# Fitting a helical minibinder to type III pantothenate kinase

This site poses a problem of mixed chemistry. Its helices offer oily side chains next to an acidic one, while its strands offer backbone groups, charges and a tryptophan. A binder has to cover the oily parts without leaving buried polar groups unpaired.

The target is a type III pantothenate kinase from the FCB group of bacteria: MKRLVLDIGNTKTAVGVFQNGELRDQWRITTLHWTTDDLWVILRTLLDPFRDCTPGSVAFATVVPQVRHSVVDLSRRYMGVDPVEVTTMTAGIRIEYDYPHELGADRLANAAGASKMGPLPAIVVDFGTATTFDVIGADGAYVGGAIAPGVGTAAAELFKKAEKLNPVDLEFPLKATGRSTAGAIRSGVLLGAVGAADYTIRRLRLEMEAEPVLWATGGWARGIADECESDLKVCPELTLIGIDEIGERYGDGK

The starting design is a 64-residue minibinder that meets it with two helices: ESKEEKKMKIVKRALPVFLIQVVLLIKQYKGADDDDDFEDAIEALIELFKDFKEDLKEELKEVE

Every complex here is a computer model, so all outcomes are predictions rather than measurements. Each round makes substitutions in the template, meaning the best design so far, and is compared with it.

## Round 1: Arg13Lys and Ile20Leu

Q: Do Arg13Lys and Ile20Leu make the binder bind the target better?

A: No, predicted binding stays about the same. In helix 1, Lys13 does what arginine does, forming a salt bridge with target Asp25, hydrogen bonding to the Gln26 backbone and resting on Trp27. Leu20 keeps isoleucine's contacts with target Val41 and Thr45 and adds Ile42. Both substitutions conserve the chemistry, and the template stays.

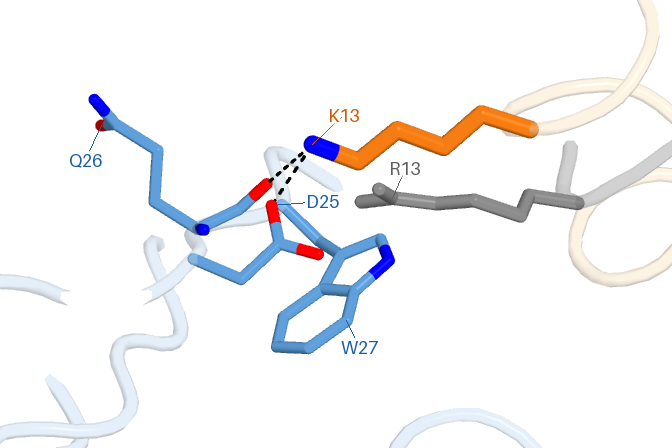
Arg13Lys beside target Asp25, Gln26 and Trp27, with the old side chain gray, the new one orange and target residues blue. In every panel, a dashed line is a polar contact in that particular model; the text goes by what most predictions agree on, which may be fewer bonds.

## Round 2: Ile20Leu

Q: Does Ile20Leu alone improve binding?

A: No, it is predicted to be roughly neutral. Either isomer lies against target Val41 and Thr45, suggesting that this patch accepts both shapes. Binder Leu25 also picks up target Leu32, but the template is unchanged.

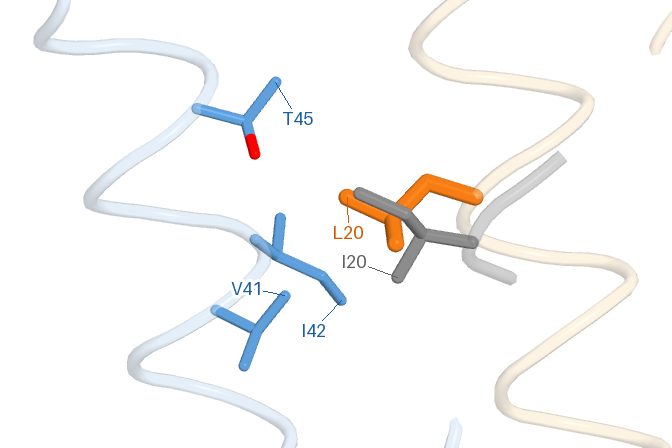
Ile20Leu with target Val41, Ile42 and Thr45.

## Round 3: Glu47Asn

Q: Does Glu47Asn turn this into a better or a worse binder?

A: Neither; it stays comparable in the model. Position 47, in helix 2, has no lasting contact with the target as either residue, which probably explains why its charge matters little. The substitution is not kept.

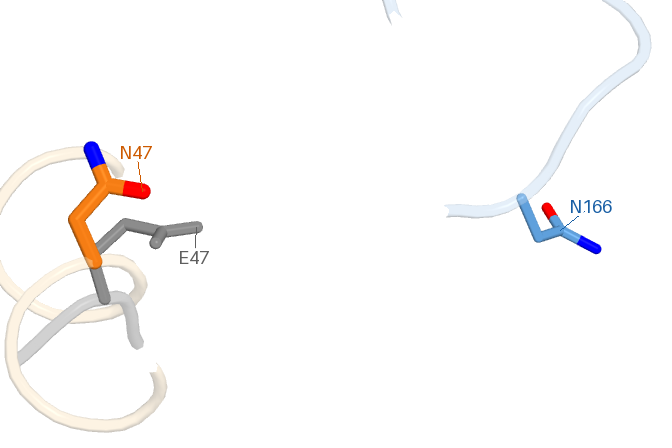
Glu47Asn with target Asn166.

## Round 4: Leu24Ala

Q: Is this binder improved by Leu24Ala?

A: It appears so, by prediction. Leu24 in helix 1 touches target Asp38 and Ile42, whereas alanine reaches only Asp38. Binder Ile20 now meets Ile42, and binder Gln21 gains packing and a hydrogen bond with target Trp34, although Arg13 loses its bond to the target's Gln26 backbone. A smaller side chain plausibly lets its neighbors settle against the target. This design becomes the template.

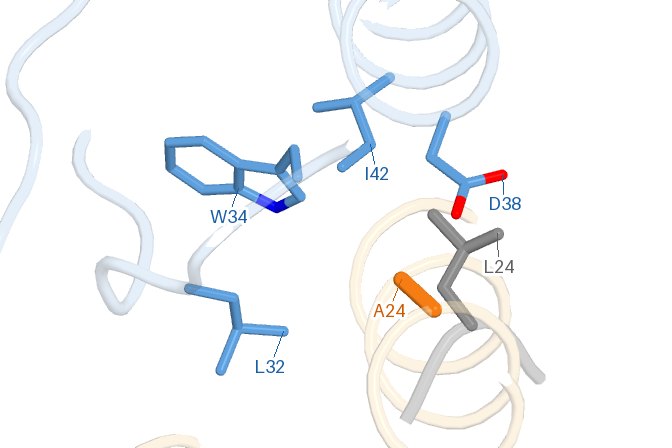
Leu24Ala among target Leu32, Trp34, Asp38 and Ile42.

## Round 5: Ile20Leu and Glu58Trp

Q: Do Ile20Leu and Glu58Trp make the binder hold the target better?

A: Yes, predicted binding goes up. Leu20 covers the same target residues as isoleucine: Val41, Ile42 and Thr45. In helix 2, Glu58 only grazes target Arg28, and Trp58 only grazes Gly219. Binder Arg13 regains its bond to the target's Gln26 backbone.

These contacts explain little. The earlier neutrality of Ile20Leu hints at a role for tryptophan, but that was on another template. Both substitutions carry forward.

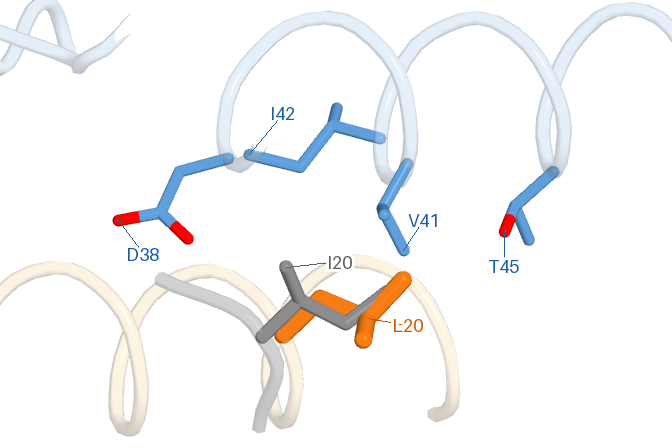
Ile20Leu with target Asp38, Val41, Ile42 and Thr45.

## Round 6: Ala24Met and Asp55Ser

Q: Do Ala24Met and Asp55Ser improve binding?

A: No, they make predicted binding far worse. Met24 reaches beyond target Asp38 to Val41 and Ile42, while binder Leu20 loses Ile42, Gln21 loses its hydrogen bond to Trp34, and Leu25 loses Leu32. In helix 2, Ser55 gives up aspartate's salt bridge with target Lys12, though binder Lys53 gains one with target Asp169. Crowding at 24, lost charge at 55, or both may be responsible. Neither substitution is kept.

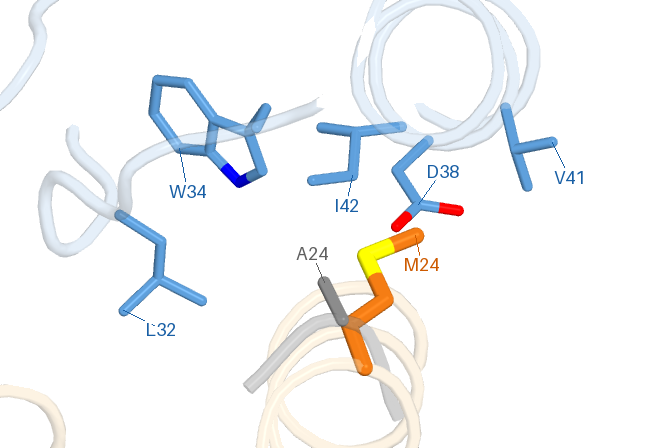
Ala24Met among target Leu32, Trp34, Asp38, Val41 and Ile42.

## Round 7: Arg13Val and Lys57His

Q: Do Arg13Val and Lys57His make a better or a worse binder?

A: Neither; the computed result is comparable. Val13 gives up arginine's salt bridge with target Asp25 and its bond to the Gln26 backbone, and merely brushes Trp27 and Leu46. Position 57 in helix 2 holds no steady contact either way. Arginine's polar contacts seem dispensable in this template, which stays in place.

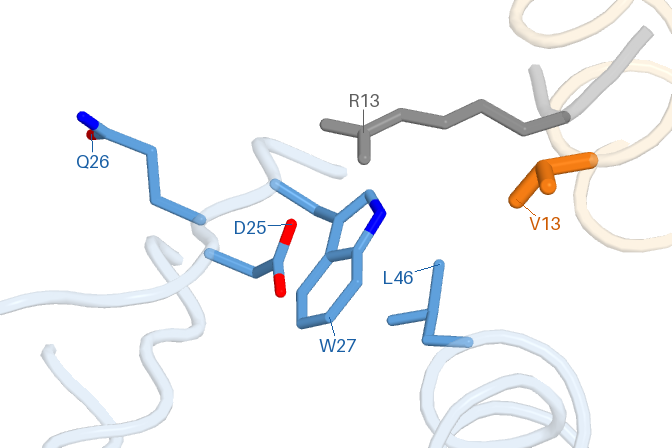
Arg13Val near target Asp25, Gln26, Trp27 and Leu46.

## Round 8: Lys27Pro and Leu48Ile

Q: Is this binder improved by Lys27Pro and Leu48Ile?

A: It appears not; predicted binding worsens greatly. In the template, Lys27 of helix 1 pairs with target Asp38, and Leu48 of helix 2 leans on target Thr30. The variant cannot be placed reliably, so its contacts are unknown. Proline removes the charge and tends to disrupt helices, making it a plausible cause, but isoleucine's branching could also contribute. Both are discarded.

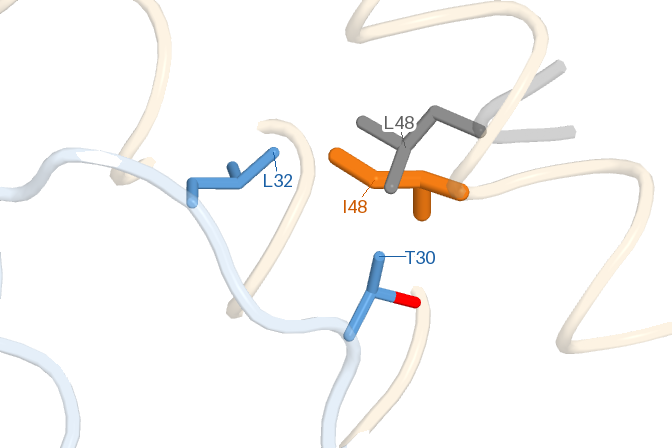
Leu48Ile beside target Thr30 and Leu32.

## Round 9: Leu48Ala and Glu54Arg

Q: Do Leu48Ala and Glu54Arg make the binder bind better?

A: No, it is predicted to bind much worse. Ala48 loses leucine's contact with target Thr30. Also in helix 2, Glu54 has no steady partner, but Arg54 brings positive charge near target Lys12. Hydrogen bonds from binder Gln21 to Trp34 and binder Asp51 to Thr30 disappear. Lost packing and repulsion may both count, and the template stands.

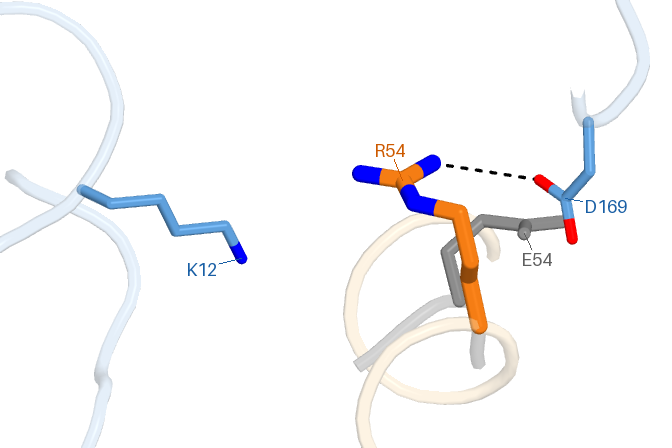
Glu54Arg with target Lys12 and Asp169.

## Round 10: Val17Ile and Ala24Glu

Q: Do Val17Ile and Ala24Glu improve binding?

A: No, they make it far worse in the prediction. The template's Val17, in helix 1, sits against target Leu46, and its Ala24 against Asp38. No trustworthy arrangement emerges for the variant. Glutamate would add bulk and negative charge beside an aspartate, a likely problem, though the larger Ile17 cannot be cleared. Neither is retained.

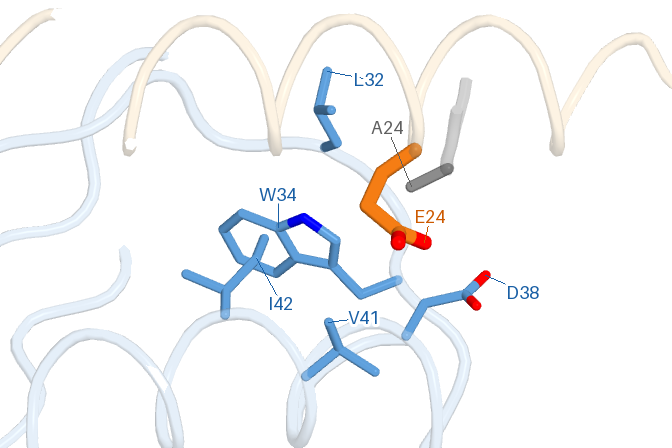
Ala24Glu among target Leu32, Trp34, Asp38, Val41 and Ile42.

## Round 11: Leu25Ile and Glu54Arg

Q: Do Leu25Ile and Glu54Arg yield a better or a worse binder?

A: A much worse binder, as modelled. Ile25 in helix 1 keeps leucine's contact with target Leu32, while Arg54 again approaches target Lys12. Binder Gln21 loses its Trp34 hydrogen bond and Ile42 packing, although binder Lys57 gains a salt bridge with target Glu171. Two large losses sharing Arg54 suggest repulsion, but it is never tested alone. The template remains.

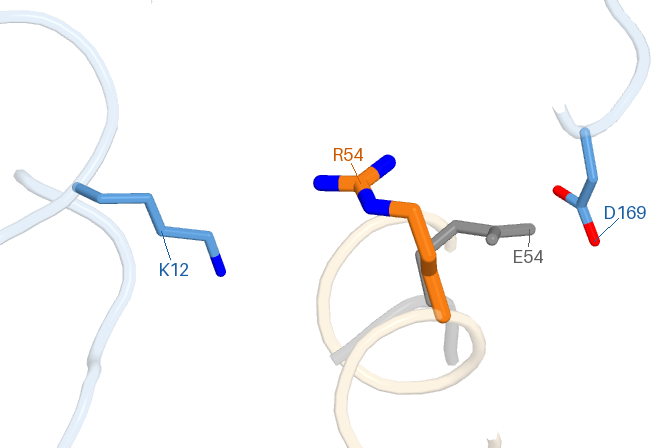
Glu54Arg near target Lys12 and Asp169.

## Round 12: Gln21Tyr

Q: Is this binder improved by Gln21Tyr?

A: It appears not; computed binding falls sharply. From helix 1, Gln21 hydrogen bonds to target Trp34 and the Thr30 backbone while nestling against Leu32, Trp34 and Ile42. With tyrosine, the model finds no dependable binding position. A bulky ring probably cannot fit here or replace an amide that both donates and accepts hydrogen bonds. Glutamine stays.

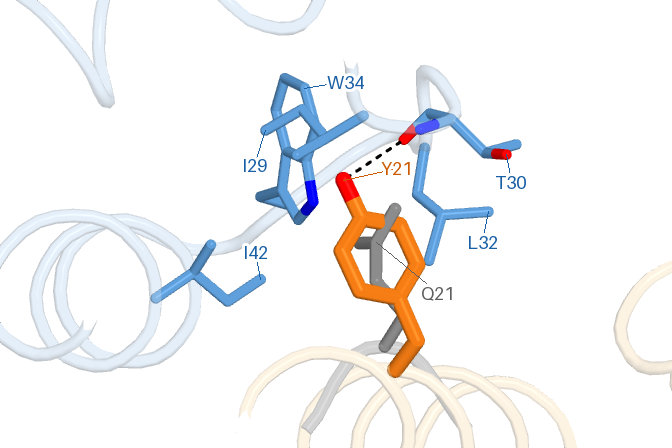
Gln21Tyr among target Ile29, Thr30, Leu32, Trp34 and Ile42.

## Round 13: Asp55Glu and Glu59Gln

Q: Do Asp55Glu and Glu59Gln make the binder bind better?

A: Yes, predicted binding rises. Asp55 pairs with target Lys12, whereas the longer Glu55 pairs with Arg28, hydrogen bonds to its backbone and lies against Trp27 and Arg28. Further along helix 2, Glu59 has no regular partner, but Gln59 bonds to the target's Gln26 backbone and touches Trp27.

Binder Arg13 shifts from that backbone to the backbone of target Leu46 and meets Pro49. Binder Ala14 gains Trp27, while Gln21 loses Leu32. Fuller engagement of the target strand probably helps, although the credit cannot be divided. Both substitutions enter the template.

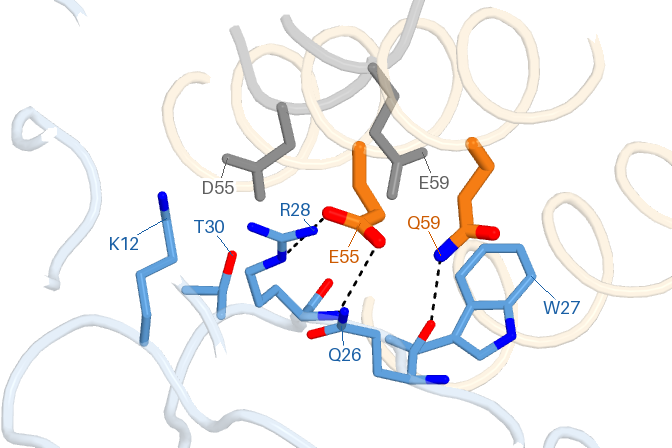
Asp55Glu and Glu59Gln with target Lys12, Gln26, Trp27, Arg28 and Thr30.

## Round 14: Arg13Gln

Q: Does Arg13Gln improve binding?

A: No, it makes predicted binding worse. Gln13 keeps the bond to the target's Leu46 backbone and adds one to Trp27, but loses the Asp25 salt bridge and Pro49 contact. Since valine is tolerated in an earlier template, arginine's value may depend on its new arrangement. Arginine stays.

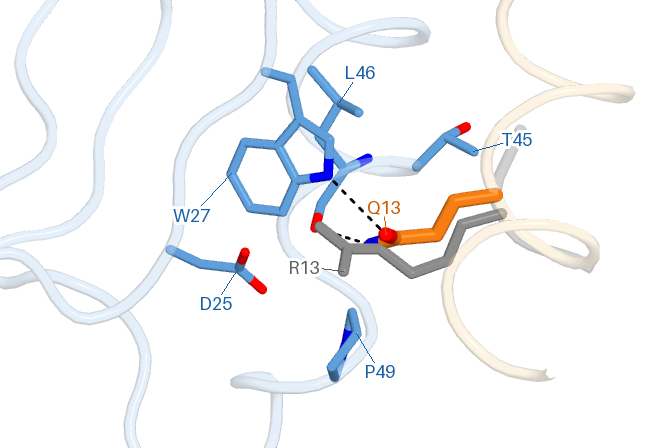
Arg13Gln with target Asp25, Trp27, Thr45, Leu46 and Pro49.

## Round 15: Trp58Tyr

Q: Does Trp58Tyr give a better or a worse binder?

A: Neither; predicted binding stays comparable. Trp58 now rests on target Gln26 and Arg28, which the smaller tyrosine only skims, while binder Gln21 recovers target Leu32. Close packing at 58 seems unnecessary here. The template keeps tryptophan.

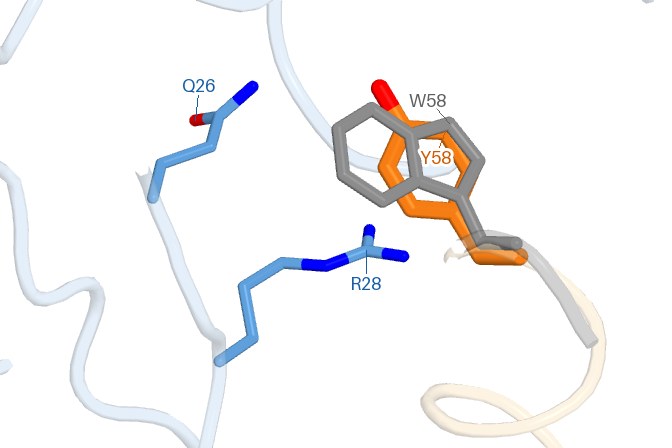
Trp58Tyr beside target Gln26 and Arg28.

## The final design

The best design comes from round 13 and carries Ile20Leu, Leu24Ala, Asp55Glu, Glu58Trp and Glu59Gln. It is predicted to bind far better than the start, with a confidently modelled interface.

Its sequence is: ESKEEKKMKIVKRALPVFLLQVVALIKQYKGADDDDDFEDAIEALIELFKDFKEELKWQLKEVE

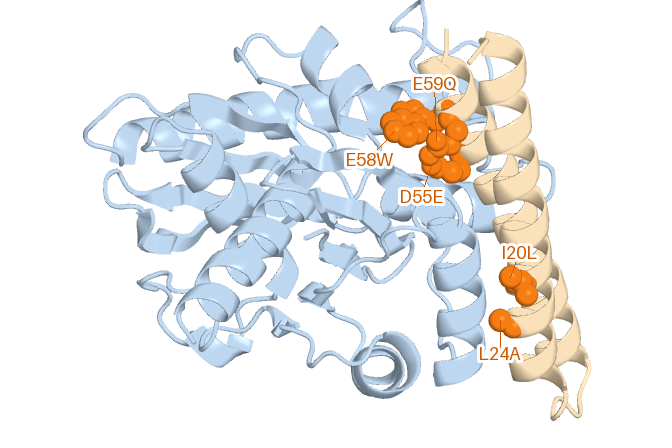
The final complex, with the target pale blue, the binder pale orange and side chains that differ from the start as orange spheres.

## What this target wants

On binder helix 1, the predictions favor aliphatic side chains at 17, 20 and 25, covering target Leu46, Val41, Ile42 and Leu32. They favor a small residue at 24 and glutamine at 21 to bond with target Thr30 and Trp34. Lys27 complements target Asp38, and in the final arrangement arginine is preferred to glutamine at 13, opposite target Asp25.

On helix 2, the favored design places Leu48 on target Thr30 and Asp51 against Lys12 and Thr30. Binder Glu55 and Gln59 together engage the target strand from Gln26 to Arg28, and either tryptophan or tyrosine serves at 58.

The clearest thing to avoid is tyrosine at binder position 21. On evidence from paired substitutions, the predictions also disfavor bulk or negative charge at 24, proline at 27, shrinking 48 or 55, and positive charge at 54, near target Lys12.